# Designing a minibinder against oxidized purine nucleoside triphosphate hydrolase

The surface covered by the binder lay in the C-terminal part of oxidized purine nucleoside triphosphate hydrolase, spanning a short helical stretch, the neighbouring strands and loops, and one loop from near the N-terminus. The binder was a 66-residue miniprotein with three helices. All structures and binding effects described here were computed, and none was measured in a laboratory.

Target sequence: MVANKLLTLVFVRKQFEILLGYKKRGFGMGKWNGFGGKVEKGETIVEAAVRELEEESGLIVSPDSLSNAALLKFEFVGNPQILEVHVFTTTEVTGEPIETSEMRPKWYNIDSIPFDKMWVDDKLWFPLLLSDKKFTGYFLFEGMDTILKQDFKEVAEI

Starting binder: DDDDDDDESFENDRTQRAYQRMFRRFSMSQLKALLRILKSSNENSPNPSYAQLIFLIAREIKRRQQ

Predicted structure:
Amino acid sequence: MVANKLLTLVFVRKQFEILLGYKKRGFGMGKWNGFGGKVEKGETIVEAAVRELEEESGLIVSPDSLSNAALLKFEFVGNPQILEVHVFTTTEVTGEPIETSEMRPKWYNIDSIPFDKMWVDDKLWFPLLLSDKKFTGYFLFEGMDTILKQDFKEVAEI
Amino acid sequence: DDDDDDDESFENDRTQRAYQRMFRRFSMSQLKALLRILKSSNENSPNPSYAQLIFLIAREIKRRQQ
């Protein structure tokens, strides 16, 4: 049994805006997303979320201001490893977003979110994220752009 | 059960309009797929958030069919 790969994903919010980053390299290059990455050995998930937000955007966040919004699992045809993505939101950060080697940040109004330039599953669960609901989901991908199976639901707690 | 737990009347109006604008940008197939998933989820575990989104998506589908 291959262990799940633990990842974080942080969305910084204002009332009617969301901060996204253009992924400049690596897995998901060319797409807009939240900020995150792998949980390293010896880190908690929240510690990784804080670290990755700073590394990718320059923004500083208190662990206490991160809300655990979702647990999403992704499987790709031909790869037995499940990506376990812990999704957080926050409205409280210090600093201004800066472009890094990994990401180019931009604020988007929630009615102008660039879903056509994002992972194809995002439009299915962003309405829940933007409503400050908690949810879980599973997505089976074939390649980068095709969902073969999808299942998600709102939950009271993660 | 209780359906007033997340209702801020003025903020709901602005949020509802933002969702309406968002769904106007989805394809018909995306709207129908999301509607199916939300209806299934609401049937299994009813909640007001799904009901609100279901209503807005169904309204946009109907608008396009006129």

Each variant carried one or more binder mutations and was compared with the reference, the best design up to that point. The first reference was the starting binder, which could not be placed reliably on the target.

## 1. F55→R

With F55→R, the binder was predicted to bind less avidly, and the mutation was dropped. It replaced an aromatic ring in helix 3 with a positive charge. Neither design had a dependable pose, so contacts could not explain the loss.

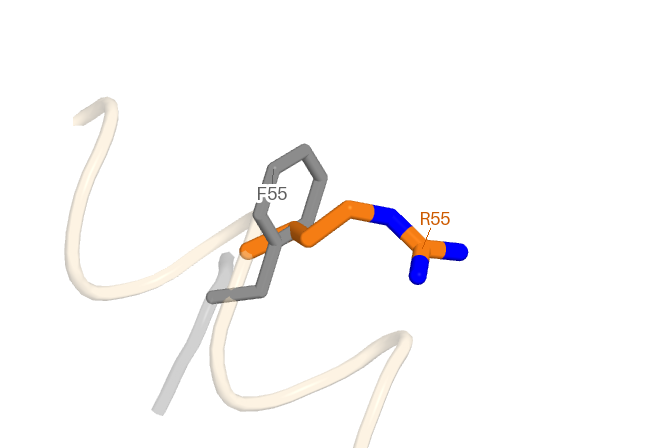
F55→R, with no target residue near enough to draw; close-ups show old side chains in gray, new ones in orange and target residues in blue. These views use one predicted model apiece and draw its polar contacts as dashes; a bond that most other predictions lack is treated as absent in the text.

## 2. R25→A/Q30→N/I37→Y/L38→M

With R25→A/Q30→N/I37→Y/L38→M, predicted affinity decreased, and the starting binder remained the reference. One mutation lay in helix 1 and three in helix 2. The pose was still uncertain, and no single mutation could be blamed.

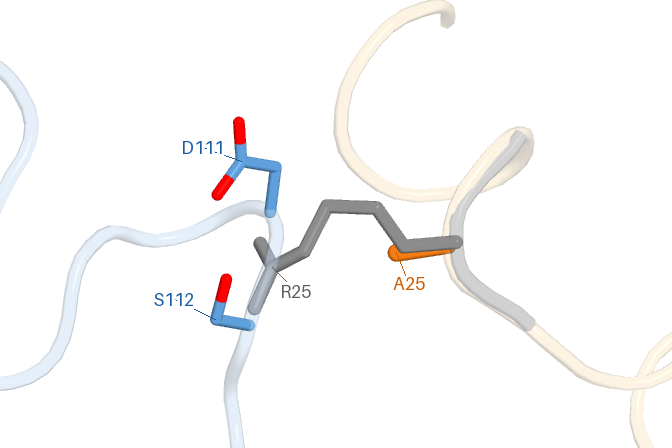
R25→A beside target D111 and S112, with the old binder overlaid on the new pose.

## 3. S41→L

When it came to S41→L, modelled binding got far better, and the variant became the reference. The binder now had a well-defined pose, with this helix 2 leucine resting against target L128, F152 and K153. Unlike the small, polar serine, leucine offered a sizeable nonpolar surface, which probably anchored the helix on the target's leucine and phenylalanine.

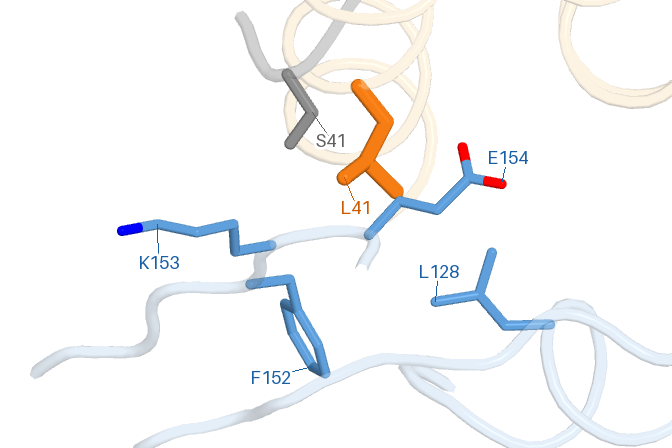
S41→L with target L128, F152, K153 and E154.

## 4. Q30→E

Taken alone, Q30→E was expected to tighten binding, and it was carried forward. In helix 2, the glutamine had lain against target K123 and hydrogen-bonded to it. Glutamate kept the packing and formed a salt bridge instead, so the gain plausibly came from adding a complementary charge with little change in shape.

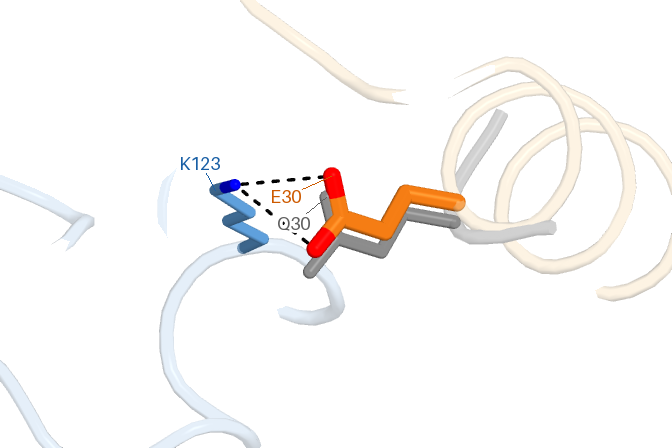
Q30→E with target K123.

## 5. F26→Y

With F26→Y present, the binder's predicted hold stayed about the same, and the reference stood. Both rings, in the loop after helix 1, sat against target F115 and K123. Tyrosine added a hydrogen bond to the K123 backbone, and binder F23 gained contact with target P127. A new hydrogen bond may only repay the cost of displacing water.

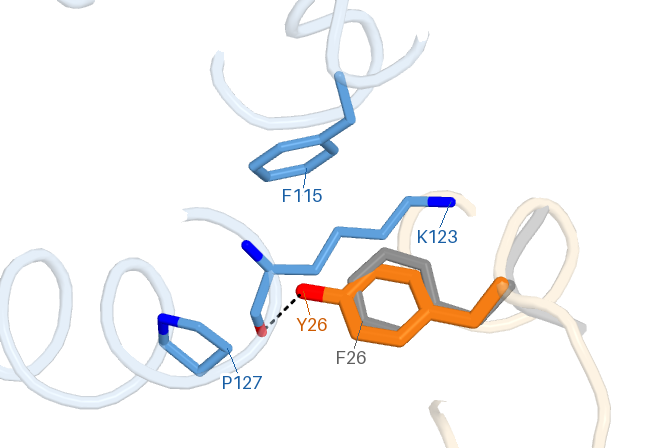
F26→Y with target F115, K123 and P127.

## 6. R14→F/F26→Y/L34→I/L41→K

The R14→F/F26→Y/L34→I/L41→K variant was predicted to bind far worse and was discarded. No reliable pose survived. In the reference, binder R14 had touched target F16, and binder L34 had covered target L124 and P127. F26→Y had been harmless alone. A charged lysine replacing the L41 anchor was the likeliest cause, although it was not isolated.

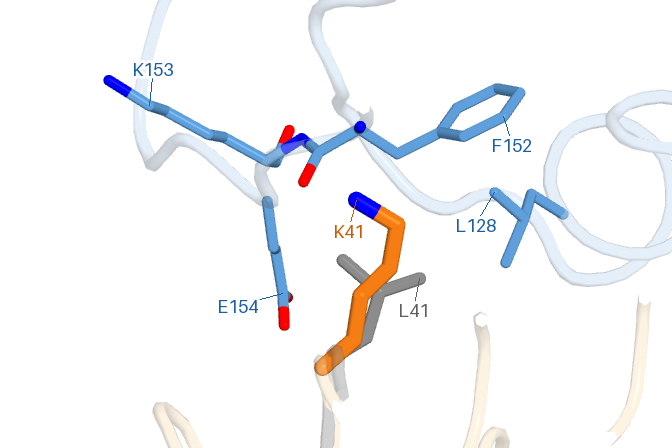
L41→K with target L128, F152, K153 and E154, the variant overlaid on the earlier design's pose.

## 7. N12→W

With N12→W, the binder was expected to bind much as before, so the mutation was not kept. The helix 1 asparagine had only grazed target Q15 and F16, and tryptophan found no lasting contact. A large ring apparently offered nothing without a surface to bury against.

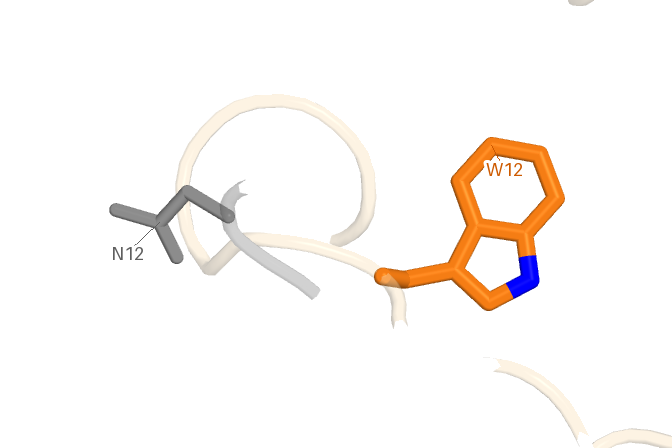
N12→W, with the old binder overlaid on the new pose and no target residue near enough to draw.

## 8. A18→S

Under A18→S, computed affinity stayed put, as did the reference. The helix 1 alanine had nestled against target I110, whereas serine only brushed I110 and D111. This small contact seemed to contribute little.

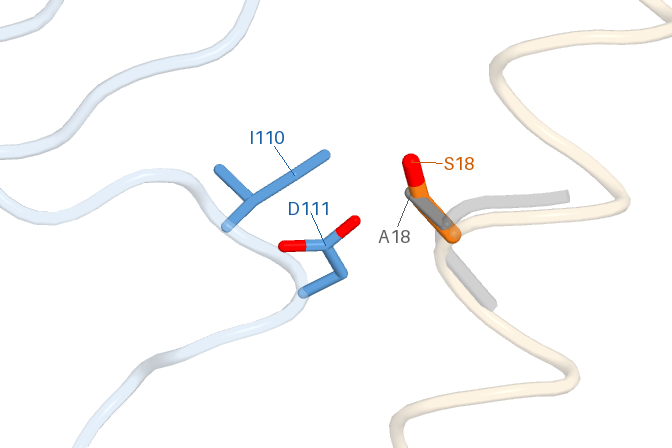
A18→S with target I110 and D111.

## 9. S9→D/Y19→F/F26→Y/A33→T

As for S9→D/Y19→F/F26→Y/A33→T, predicted binding improved, and all four mutations entered the reference. In helix 1, binder Y19 had hydrogen-bonded to the backbone of target P127 and to both backbone and side chain of S131. Phenylalanine gave up those bonds, stayed against P127 and also reached L130. In helix 2, threonine packed against target L124, which alanine had hardly reached.

Binder Y26 and F23 repeated their contacts from variant 5, while position 9 stayed clear of the target. Since F26→Y alone had been neutral, better nonpolar packing at 19 or 33 was a reasonable explanation, but neither was tested separately.

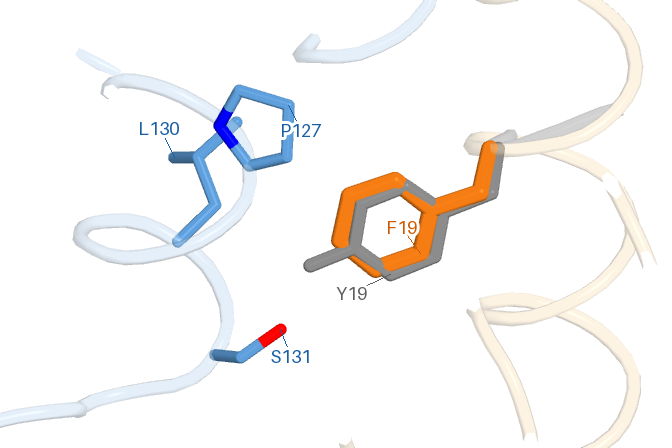
Y19→F with target P127, L130 and S131.

## 10. F19→L/I37→V/L41→S/L53→Y

Taken together, F19→L/I37→V/L41→S/L53→Y gave far weaker predicted binding and were rejected. Leucine at 19 lost target P127 and L130, valine at 37 kept F152 but lost L124, and serine at 41 merely skimmed E154. Binder T33 also left L124. In helix 3, tyrosine at 53 retained target P127 and added packing and a hydrogen bond with S131, apparently too little to offset the lost nonpolar contacts.

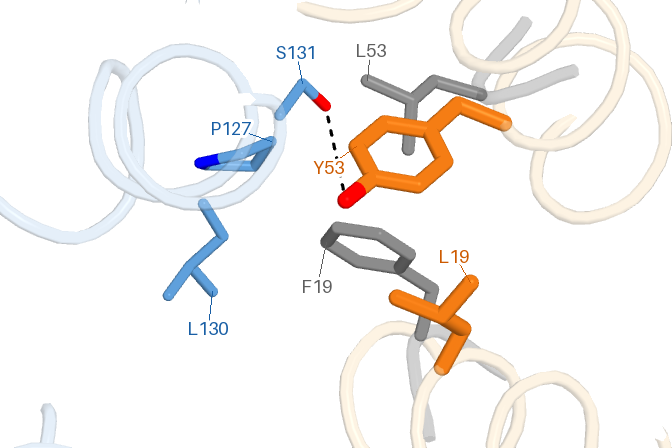
L53→Y and F19→L with target P127, L130 and S131.

## 11. L41→T

Once L41→T was present, the modelled hold loosened greatly, so leucine stayed. Threonine lay against target E154 instead of L128, F152 and K153, and binder T33 lost target L124. New contacts from binder M22 to target P127 and L130, and from binder L38 to target L128, did not compensate. This single mutation supported the inference that position 41 needed leucine's reach and nonpolar character.

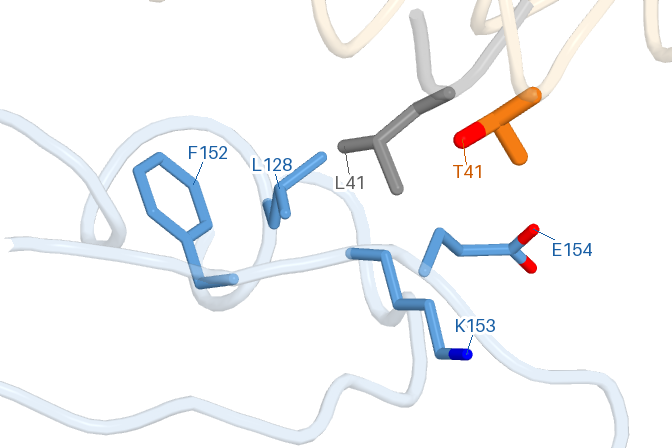
L41→T with target L128, F152, K153 and E154.

## 12. N12→S/T33→A/L41→Q/N47→S

The N12→S/T33→A/L41→Q/N47→S variant was computed to bind far worse and was set aside. Glutamine at 41 hydrogen-bonded to target D151 and the F152 backbone and still touched K153, but no longer packed against L128 or F152. Alanine at 33 lost target L124, and position 12 remained out of contact.

In the loop, position 47 switched its hydrogen bond from target K133 to E154. Binder Y50 lost K133, while binder M22 gained target P127. The mutations could not be separated, but polar bonds at 41 again seemed a poor substitute for nonpolar packing.

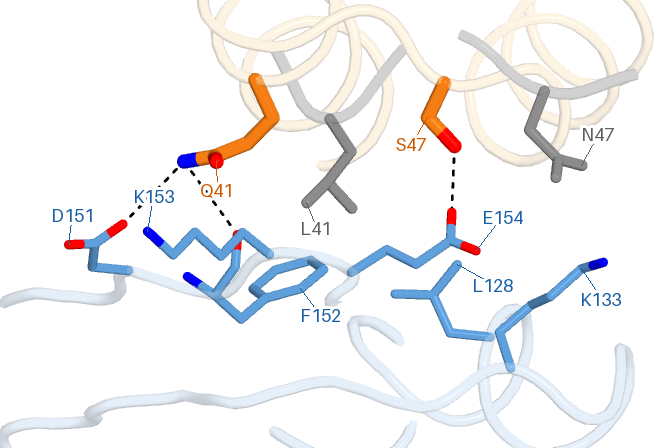
L41→Q and N47→S with target L128, K133, D151, F152, K153 and E154.

## 13. R25→Q

With R25→Q, predicted avidity for the target was essentially unchanged, and arginine stayed. At the end of helix 1, it had hydrogen-bonded to the backbone of target D111 and I113 and leaned on S112. Glutamine kept the I113 bond and gained a backbone hydrogen bond with target K123, suggesting that the positive charge was dispensable.

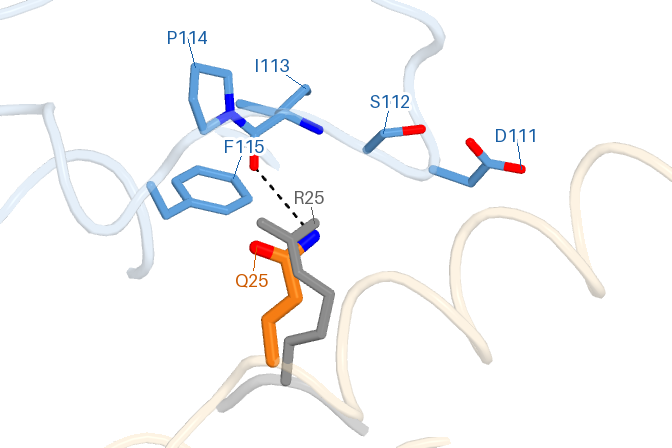
R25→Q with target D111, S112, I113, P114 and F115.

## 14. Q52→N

Following Q52→N, expected affinity stayed level, and the reference was retained. Neither amide made steady contact with the target from helix 3, which probably explained why shortening the side chain mattered little.

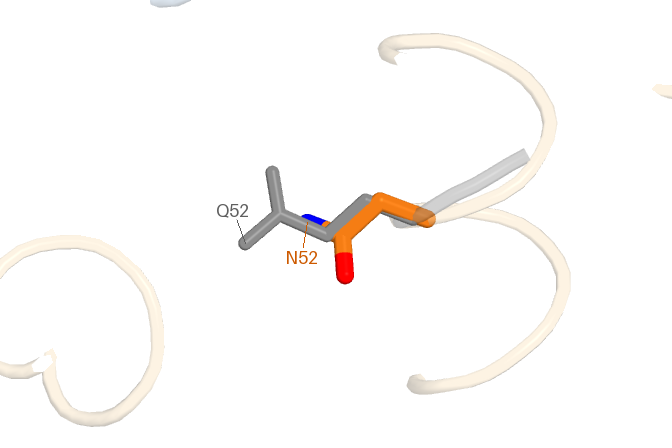
Q52→N, with no target residue near enough to draw.

## 15. A58→K

When it came to A58→K, modelled binding stayed where it was, and the mutation was not adopted. This helix 3 position was off the interface in both designs, so the added charge had no evident partner on the target.

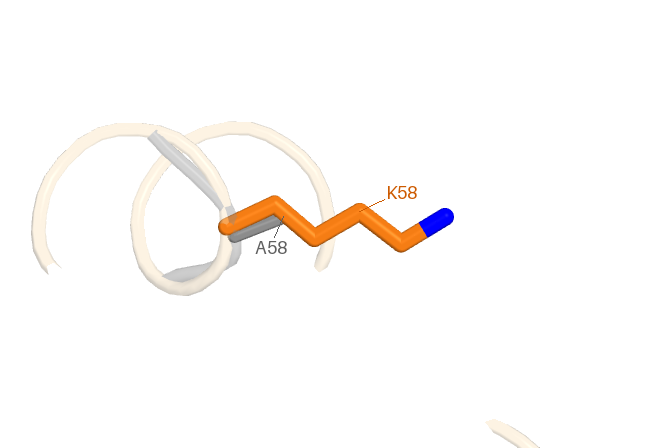
A58→K, with no target residue near enough to draw.

## 16. S49→A

On its own, S49→A was predicted to bind about as tightly as the reference, which was kept. Both small side chains in helix 3 only grazed target S131 and K133, so the hydroxyl appeared unnecessary.

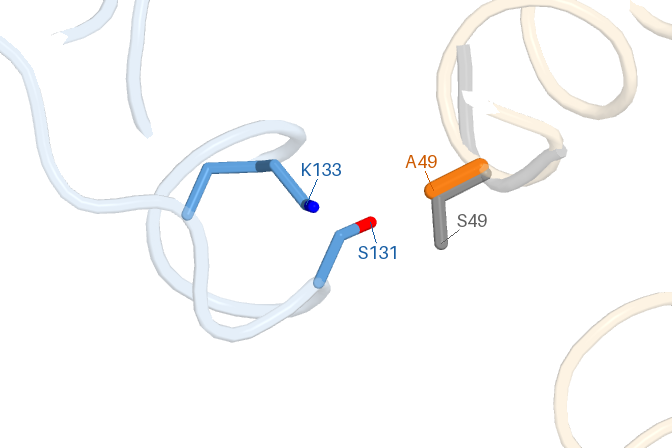
S49→A with target S131 and K133.

## 17. E11→D/R14→K/M22→L/L34→F

With E11→D/R14→K/M22→L/L34→F in place, the predicted hold loosened sharply, and the variant was dropped. The shorter aspartate at 11 lost a hydrogen bond to target Q15 and packing against F16. Lysine at 14 kept target F16, leucine at 22 kept F115, and phenylalanine at 34 added L128 to L124 and P127.

Elsewhere, binder A18, F19 and R25 gained packing against target F16, S131 and D111 respectively. Binder T33 lost target L124, and binder N47 lost its bond to K133. The larger ring at 34 may have shifted helix 2, but the contacts did not single out a cause.

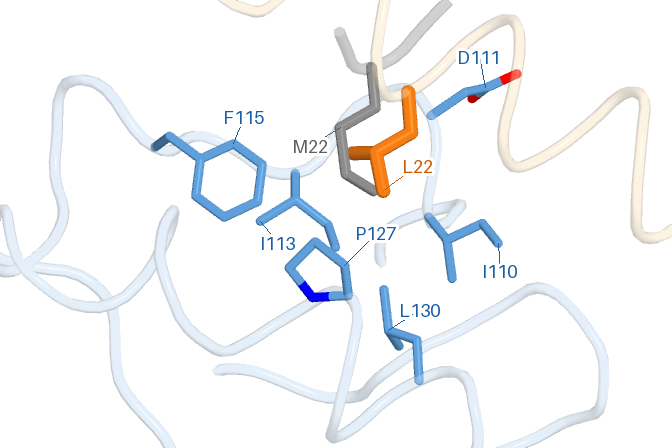
M22→L with target I110, D111, I113, F115, P127 and L130.

## What the target wanted

The best design was variant 9, carrying S9→D/Y19→F/F26→Y/Q30→E/A33→T/S41→L. It had a confidently modelled interface and far better predicted binding than the start.

Final binder: DDDDDDDEDFENDRTQRAFQRMFRRYSMSELKTLLRILKSLNENSPNPSYAQLIFLIAREIKRRQQ

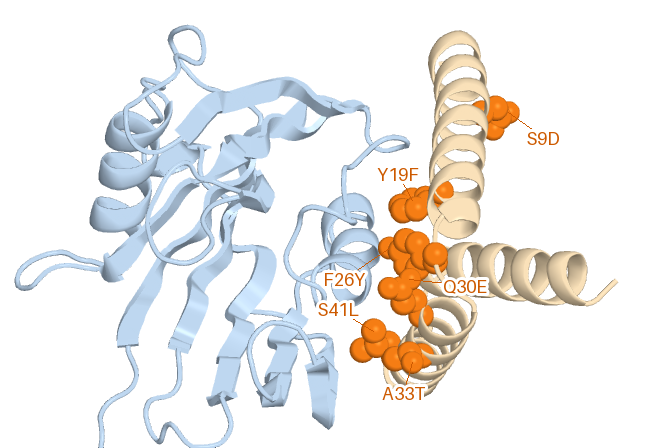
The final complex, with the target in pale blue, the binder in pale orange and side chains that differ from the start as orange spheres.

The predictions favored, above all, leucine at binder position 41 against target L128, F152 and K153, followed by glutamate at 30 opposite target K123. Around these, binder F19, F23, T33, L34, I37 and L53 covered the nonpolar patch of target L124, P127, L130 and F152. Binder M22 and an aromatic ring at 26 met target F115. These supporting contacts were mostly untested individually.

At the rim, binder E11 and R14 met the target's Q15–F16 loop, R21 paired with target D111, and N47 and Y50 engaged K133 and E154. The substitutions tried singly at binder positions 12, 18, 25, 26, 49, 52 and 58 made little predicted difference.

The predictions argued against small, polar or charged side chains at 41, and against trading nonpolar packing for hydrogen bonds. They also urged caution with several interface mutations at once, even conservative-looking ones.